The surface that this nanobody covers on YcfH, a putative deoxyribonuclease from Verrucomicrobiota, consists mostly of loops, with a few residues from helices and one from a strand.

Target sequence, possibly a single domain of the protein: MNLIDTHTHLDSFVRRGELPAALQRAAAAGVGRMITIGTDTDDWTLYRDLARDHPGTVAYTVGLHPCSVGEDWAARVGQLEAFWGGVRPVALGETGLDRFHLPKDNPTEAERIIGWQKAAFAEQLALAKKLGCPLVVHSRGAFAECVAMIDAAGVEWSRVVFHCFTEGPAEMAELVQRGGYGSFTGVLTYKSAEAVRAAALAQGLDRLMIETDAPYLTPMPHRGKPNEPAYLRHTAEFAAGVFGVSLERLAEVTTANAQRFFAI

Starting nanobody: DVQLVESGGGLVQPGGSLRLSCAASESIYDSDDMAWYRQGPGEQRELVAVIADGVFAEYADSVKGRFTISRDNAKNMVYLLMSNLRPEDTAVYYCNRNGLEPWGQGTQVTVSS

Predicted starting complex, target first:
């Protein structure tokens, strides 16, 4: 059995001196490969170096996360293309829009921040189109806006994944209609997440990808503790139940989907 | 590192209610598992409630139907509304992010007649 964690953030494990142990636990759980997702300039080079040092186990992306966007976003986004000249990222991301963290009691500042996010997202969409690479999208409180901007940019929808999909089946239908993807975290295992499970079913097993978003969003039964790539096994076991298939079948399909999507 | 400050504890009679608050020193993200733990005398900390994305809450069996966790990310606040309190709910209550250091000092809840 082999699983791929399509979205994790390994920087915290490196800082704590825990990465070797975390990778060993992941391998023991059947998680043989993972994609660590860049968010800002400081983790892009770290993750490139991890991918170089762990070939076949760690792949990486580079992108400017909407929550990392500031006034100097253009200078930071301008650094992204050079990464394709070395140990190559498997996608551009994490990029997109986050309205959830805007200052609700300062509308002027909120408008400034969302303006920067949209500009950075538009520039990264243009770059993804230029490079012909997969795109990993962050969307919080902004699903329709993200879809509209992706439509307008003319990127190939079959190269687009909305990570940590927590919308409902109607929103998933919008992605599927366009040929896009949603990937699912340990949120699938949460008792209150019926709409998320319905969205996963609406996408279907043949398009399903799974992720941890570690160290965040720990699946049952480990809620309240730090997440890690090894815990993808819990999400996979739960997803197998949701789809009415064996764990082995779930792992085979989701691994094939991830390999095809990220060309890994 | 985020600093977490718990407040709202106190002495309450059985059947009473309390609302605990947790203030974070910096932004908390929707993807963060924000949680309340409690620790009774001579016991280990136990998870009481956890919430991610403002809507995905889970509870210990001992508090289901009586406690409600919520969060206001714009204010960097996490809350625990405790109702129908019982003597066995007596503990120091701690707020935490993702199960990681650091832990705050906690807030004492005492339920006695």
């Amino acid at each position: 059995m082999n699983l791929i964690d399509t979205h994790t953030h390994l920087d915290s494990f490196v800082r704590r001196g825990e990465l070797p142990a975390a990778l060993q636990r992941a391998a023991a759980a059947g998680v043989g490969r993972m994609i660590t997702i860049g968010t800002d300039t400081d983790d892009w080079t770290l993750y490139r170096d991890l991918a170089r040092d762990h070939p076949g186990t760690v792949a990486y992306t580079v992108g400017l996360h909407p929550c990392s966007v500031g006034e100097d976003w253009a200078a930071r986004v301008g650094q992204l293309e050079a990464f394709w000249g070395g140990v190559r990222p498997v996608a551009l991301g994490e990029t997109g829009l986050d309205r959830f963290h805007l200052p609700k009691d300062n509308p002027t500042e909120a408008e400034r921040i969302i303006g920067w996010q949209k500009a950075a997202f538009a520039e990264q969409l243009a770059l993804a189109k230029k490079l012909g690479c997969p795109l990993v999208v962050h969307s919080r409180g902004a699903f329709a806006e993200c879809v509209a901007m992706i439509d307008a940019a003319g990127v190939e929808w079959s190269r687009v994944v909305f990570h940590c999909f927590t919308e409902g089946p109607a929103e998933m239908a919008e992605l599927v209609q366009r040929g896009g993807y949603g990937s699912f975290t340990g949120v699938l295992t949460y008792k209150s997440a019926e709409a998320v499970r319905a969205a996963a079913l609406a996408q279907g097993l043949d398009r399903l990808m799974i992720e941890t978003d570690a160290p965040y969003l720990t699946p049952m039964p480990h809620r309240g503790k730090p997440n890690e790539p090894a815990y993808l096994r819990h999400t996979a076991e739960f997803a197998a139940g949701v789809f009415g298939v064996s764990l082995e079948r779930l792992a085979e399909v989701t691994t094939a989907n991830a390999q095809r999507f990220f060309a890994i | 590192d985020v600093q977490l400050v718990e407040s709202g504890g106190g002495l309450v009679q059985p059947g009473g209610s309390l609302r605990l608050s947790c203030a974070a020193s910096e932004s908390i993200y929707d993807s963060d598992d924000m949680a309340w733990y409690r620790q009774g005398p001579g016991e280990q900390r136990e998870l009481v409630a956890v919430i991610a994305d403002g809507v995905f809450a889970e509870y210990a069996d001992s508090v289901k139907g009586r406690f409600t966790i919520s969060r206001d990310n714009a204010k960097n606040m996490v809350y625990l509304l405790m109702s129908n309190l019982r003597p066995e709910d007596t503990a120091v209550y701690y707020c935490n992010r993702n199960g990681l250091e650091p832990w705050g000092q906690g807030t004492q809840v005492t339920v006695s007649s």

All structures and binding outcomes here are computed predictions, and none has been measured. Residues are numbered sequentially along each chain, without an antibody numbering scheme.

In the starting model, the binder's CDR1 lies against target C67, H101 and Y216, CDR2 reaches target R140, Y190, K191 and R223, and CDR3 touches target P226. Each candidate is built on the running best, initially this design, and compared with it.

Would V55Q/F56Y/E58F/N98E be an order to regret, judging by predicted binding?

Result: Probably; binding gets far worse, and the starting design stays. Binder F56 originally rests on target T166, V187, Y190, S192 and A193, while binder E58 hydrogen-bonds to the backbone of target K191. Binder V55 and N98 only graze the surface. The candidate cannot be placed reliably, so its contacts are unknown and no single mutation can be blamed.

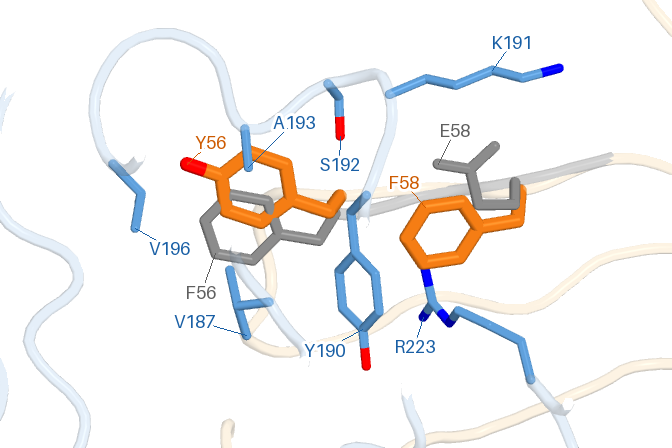
F56Y and E58F are laid onto the earlier pose near target Y190, K191 and R223, with old side chains gray, new ones orange and target residues blue. Here and below, any dashes link polar atoms that lie close in one sampled model; the discussion ignores those that don't recur across predictions.

Does E58D reduce the binder's predicted affinity for the target?

Result: No, it raises it, and E58D is carried forward. In CDR2, glutamate lies against target K191 and R223 and bonds to the K191 backbone. Aspartate trades these contacts for a salt bridge with R223. The shorter side chain may position its charge better in this design.

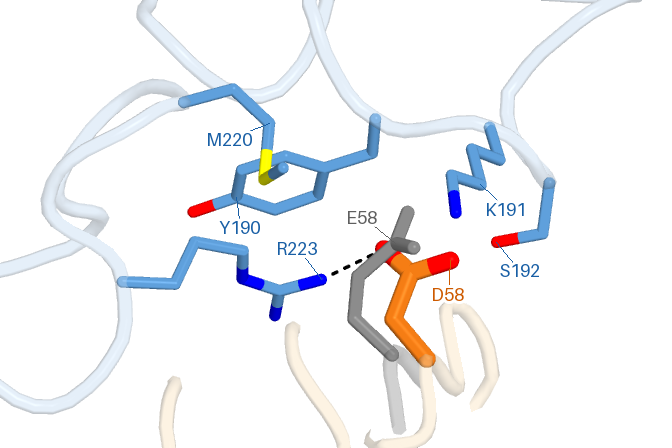
E58D is shown with target K191, M220 and R223.

Is D58K likely to harm binding in the prediction?

Result: Yes, likely very harmful, so D58 stays. Aspartate pairs with target R223, whereas the lysine candidate has no dependable bound position. Repulsion is a reasonable inference, since the mutation would put a positive charge beside target K191 and R223.

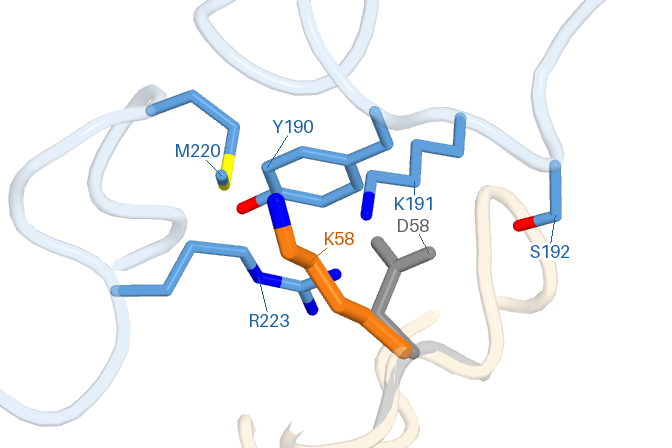
D58K is laid onto the earlier pose beside target K191 and R223.

Is the I28S candidate predicted to bind more tightly than the running best?

Result: Yes, more tightly, and I28S joins E58D. This CDR1 residue only brushes target H101, both before and after, so its contacts do not explain the gain. A small polar side chain might suit the loop's shape or solvent exposure better.

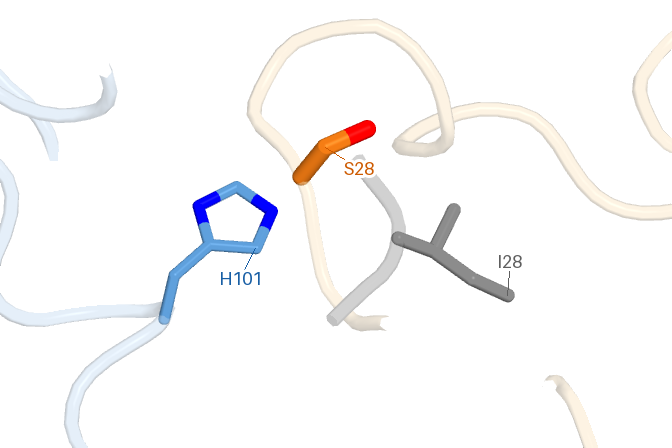
I28S is shown near target H101, with the old binder laid onto the new pose.

Going by modelled binding, would ordering Y29L/D32M/V55L/N98I be cause for regret?

Result: Probably; binding gets worse, and the candidate is dropped. In CDR1, D32 has a salt bridge with target R140 and a hydrogen bond to target H101; methionine instead leans on target P215 and Y216. In CDR3, N98I replaces hydrogen bonds to target T218 and the K225 backbone with packing. Binder positions 29 and 55 lose steady contact. Giving up polar bonds plausibly costs more than the new packing returns, though the mutations are not separated.

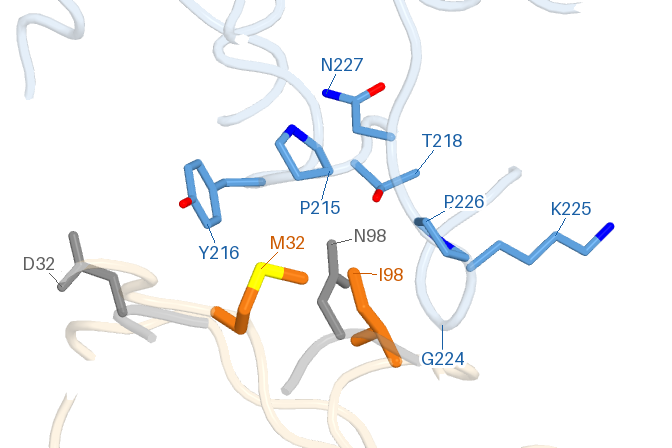
N98I and D32M are shown with target P215, Y216, T218 and K225.

Does D58Q lower the computed affinity?

Result: Yes, it lowers it, and D58 remains. In the current running best, the aspartate's salt bridge is with target K191. Neutral glutamine gives this up and rests against target M220 and R223. Although binder D33 gains a bridge to R223, the outcome suggests that position 58 needs charge as well as polarity.

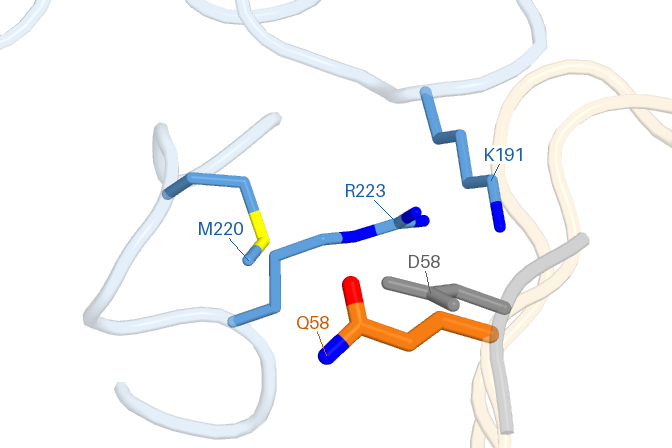
D58Q is shown with target K191, M220 and R223.

Is Y29S expected to harm binding?

Result: No, it is likely about neutral, and the running best keeps Y29. The CDR1 tyrosine lies against target H65 and C67. Serine still touches C67 and makes a backbone hydrogen bond to H65, so the aromatic ring appears dispensable here.

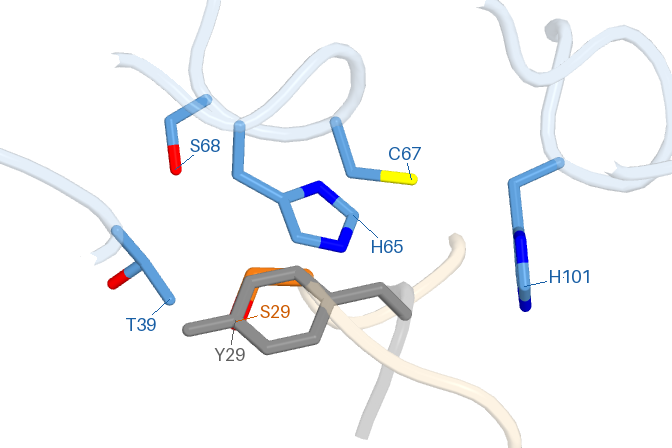
Y29S is shown with target H65, C67 and H101.

Does the G99E candidate bind more tightly than the running best in the model?

Result: No, less tightly, so G99 stays. Either CDR3 residue only skims the target loop around G224 and P226. With glutamate, however, binder Y37 loses contact with target G224, and binder N98 loses its hydrogen bond to the target K225 backbone. Glycine's size or flexibility may help these residues settle against the loop.

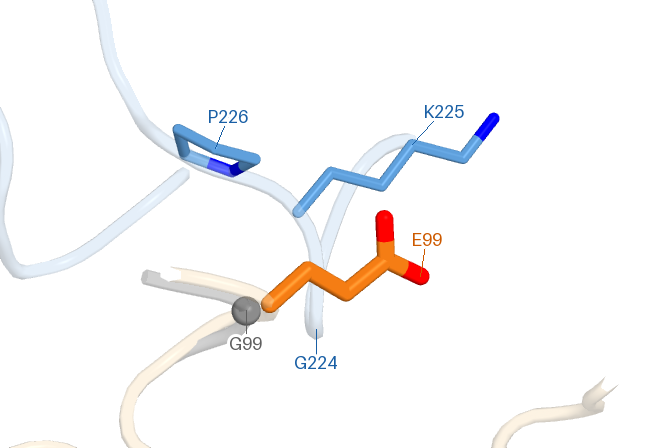
G99E is shown with target G224, K225 and P226.

Would D30R/S31N/D58E/L100W be a regrettable order, as far as predicted binding goes?

Result: No, it improves binding, and all four mutations are carried forward. In CDR3, leucine touches only target P226, while tryptophan also reaches S12, R16 and P215. Binder E58 bridges to both target K191 and R223, where aspartate pairs with K191 alone. In CDR1, R30 adds a hydrogen bond to its position's contact with target Y216, despite approaching the like-charged target R15. Binder position 31 has no steady contact either way. The gain belongs to the combination, and does not show that glutamate generally beats aspartate.

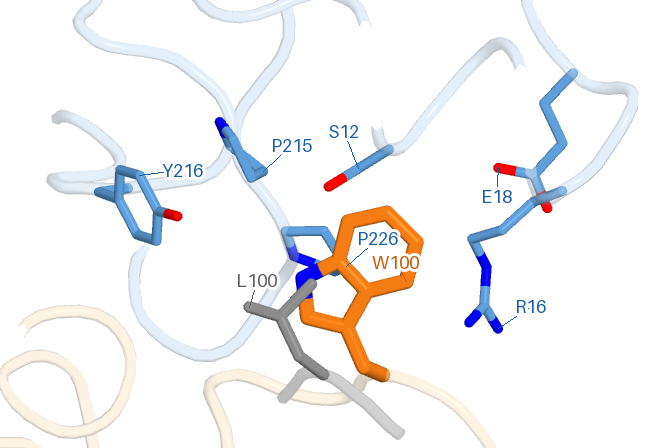
L100W is shown with target S12, R16, P215 and P226.

Does D33G reduce the modelled affinity?

Result: Yes, it reduces it, and D33 is kept. This CDR1 aspartate sits against target Y216 and L217 and hydrogen-bonds to the L217 backbone. Glycine makes no lasting contact, and binder D32 and D53 also lose some packing. The side chain probably anchors CDR1, which glycine may also loosen.

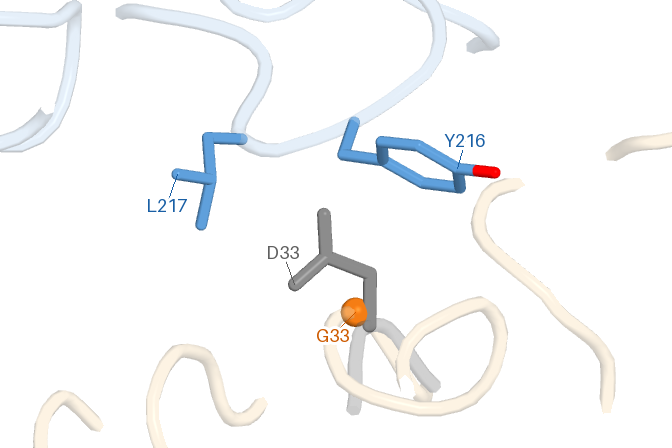
D33G is shown with target Y216 and L217.

Is A52Y/D53Y/F56Y/W100Y predicted to harm binding?

Result: Yes, it is likely harmful, and none of it is kept. In CDR2, D53Y replaces a salt bridge and a backbone hydrogen bond to target R140 with packing. F56Y loses target T166, Y190 and a backbone bond to R223, while binder position 52 touches Y190 either way. Binder Y100 keeps much of tryptophan's footprint. The losses at 53 and 56 are plausible causes, but neither is isolated.

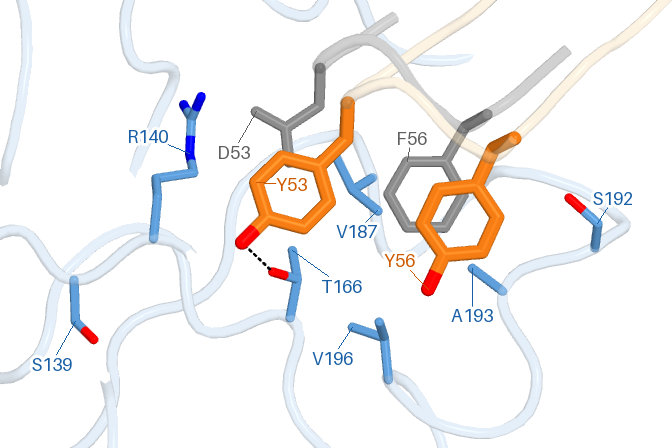
F56Y and D53Y are shown with target R140, T166, V187 and A193.

Is the S28P/D33S/F56D/G99V candidate expected to bind more tightly than the running best?

Result: No, far less tightly, and it is discarded. The binder shifts on the target. F56D leaves target T166, V187, Y190 and A193 for S192 alone, and D33S loses the bond to the target L217 backbone. Binder V99 gains packing on target K225 and P226, while position 28 stays out of steady contact. A charge probably suits the largely nonpolar patch under F56 poorly, although the other mutations may contribute.

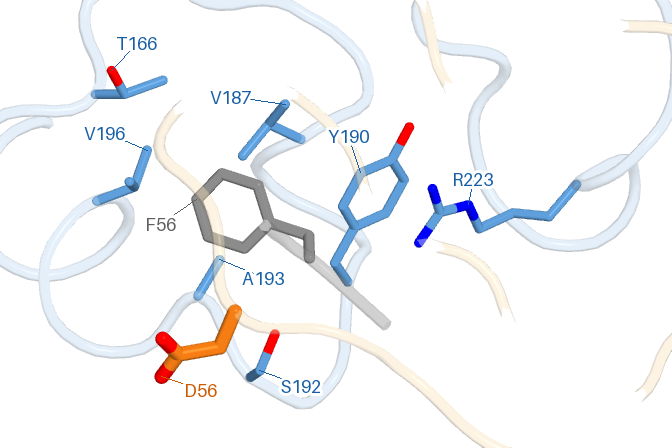
F56D is shown with target V187, Y190, S192 and A193.

On computed binding, would Y29D/E58N/W100Y/E101Y be an order to regret?

Result: Probably; binding gets worse, and the running best stands. E58N gives up the salt bridges to target K191 and R223, and E101Y in CDR3 loses a backbone hydrogen bond to target R16. Binder Y100 holds target S12 and R16 but loses P215 and P226, and binder D29 only grazes the surface. The lost charge at 58 echoes D58Q, though it cannot be singled out here.

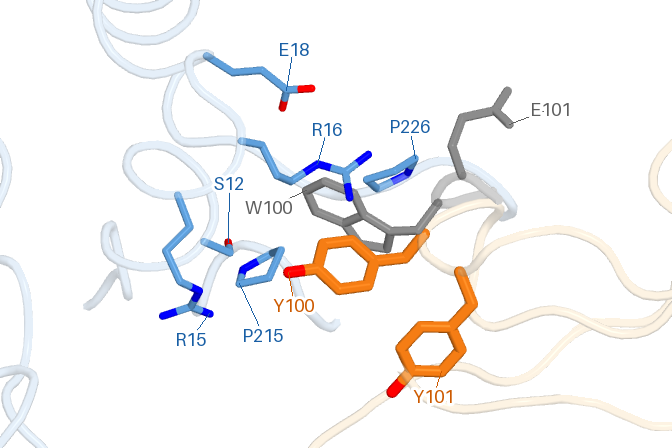
W100Y and E101Y are shown with target S12, R16, P215 and P226.

Does W100L reduce the predicted affinity?

Result: No, it leaves it about as it is, and W100 stays. Leucine keeps target P215 and P226 but no longer reaches S12 or R16, while binder S28 and Y29 gain backbone bonds to target H101. This reversal suggests that the earlier four-mutation gain does not depend on tryptophan, despite its wider reach.

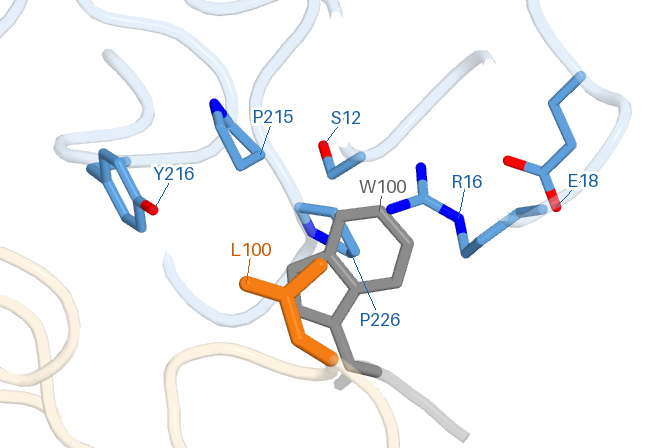
W100L is shown with target S12, R16, P215 and P226.

Is N98V likely to harm modelled binding?

Result: Yes, likely harmful, so N98 stays. In this running best, asparagine simply touches target G224, without its earlier hydrogen bonds, and valine touches both G224 and K225. The local contacts therefore do not explain the loss. A branched, nonpolar residue may alter how CDR3 sits, and binder D32, D33 and D53 do each lose some packing.

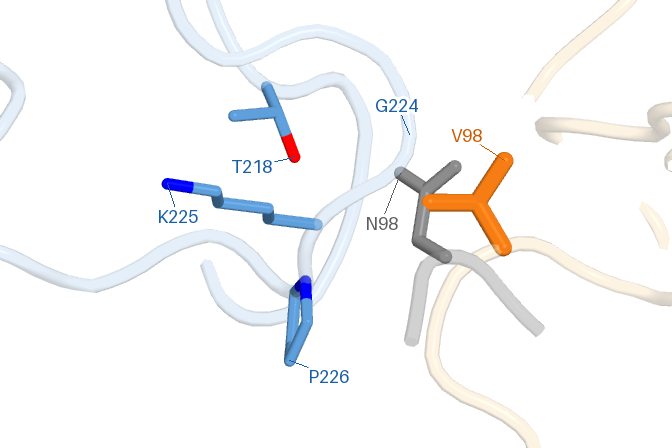
N98V is shown with target T218, G224, K225 and P226.

Is the F56K candidate computed to bind more tightly than the running best?

Result: No, far less tightly, and F56 is retained. Phenylalanine covers target T166, V187, Y190 and A193, whereas lysine touches only S192. The binder moves, and its D32 loses both target H101 and R140. This single mutation suggests that the ring's nonpolar packing holds the wider interface in place.

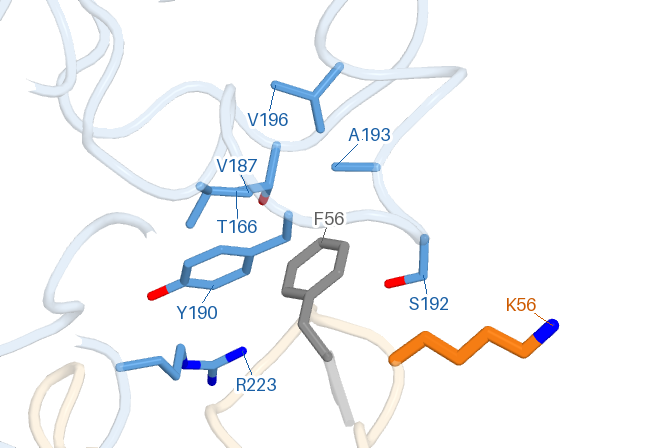
F56K is shown with target T166, V187, Y190 and S192.

Would the binding prediction give reason to regret ordering W100R?

Result: Not really; binding is about unchanged, and the running best keeps W100. Arginine retains target P226 but loses tryptophan's other packing and comes near the like-charged target R16. Leucine, tryptophan and arginine all touch P226, which may be enough at this position.

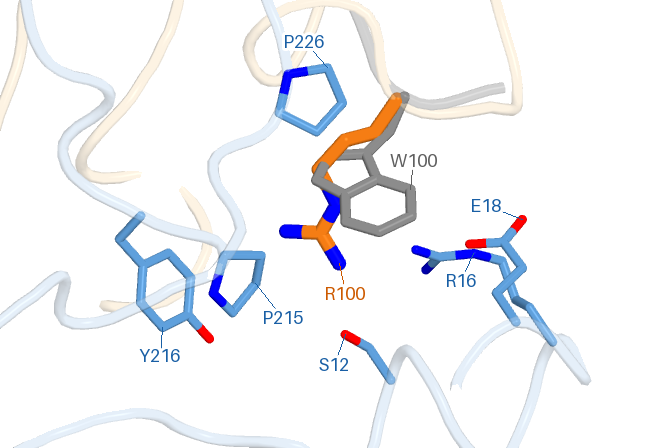
W100R is shown with target S12, R16, P215 and P226.

The best design overall carries I28S/D30R/S31N/L100W, with position 58 back at its original glutamate. It is predicted to bind far better than the start, and its interface is modelled with confidence.

Final nanobody: DVQLVESGGGLVQPGGSLRLSCAASESSYRNDDMAWYRQGPGEQRELVAVIADGVFAEYADSVKGRFTISRDNAKNMVYLLMSNLRPEDTAVYYCNRNGWEPWGQGTQVTVSS

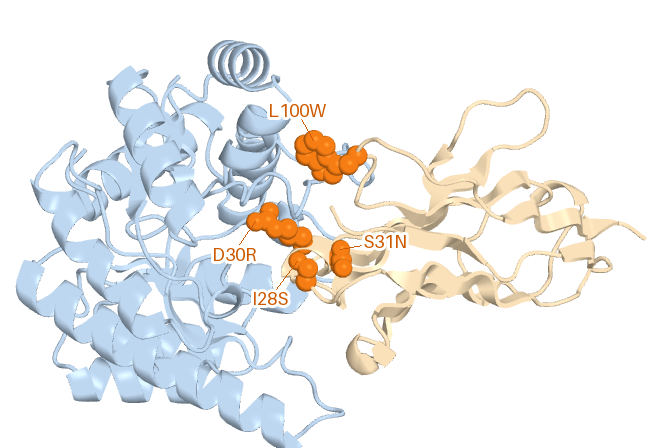
The whole final complex is shown with the target pale blue, the binder pale orange and side chains that differ from the start as orange spheres.

The predictions favor a binder that combines a nonpolar anchor with acidic partners for the target's basic residues. In CDR2, that means phenylalanine at 56 against target V187, Y190 and A193, and aspartate or glutamate at 58 beside target K191 and R223. In CDR1, they favor aspartate at 33 against target Y216 and L217, and serine over isoleucine at 28. Binder D32 and D53 both pair with target R140 and look worth keeping, though each is changed only in combination. In CDR3, asparagine at 98 and glycine at 99 are preferred beside the target loop from G224 to P226.

Binder position 29 tolerates serine, and 100 accepts leucine, tryptophan or arginine, while R30 and N31 have support only as part of a group. The predictions argue most strongly against a charge at 56 or a positive charge at 58, and also against neutralizing 58, removing the side chain at 33, or placing a branched nonpolar residue at 98 or glutamate at 99.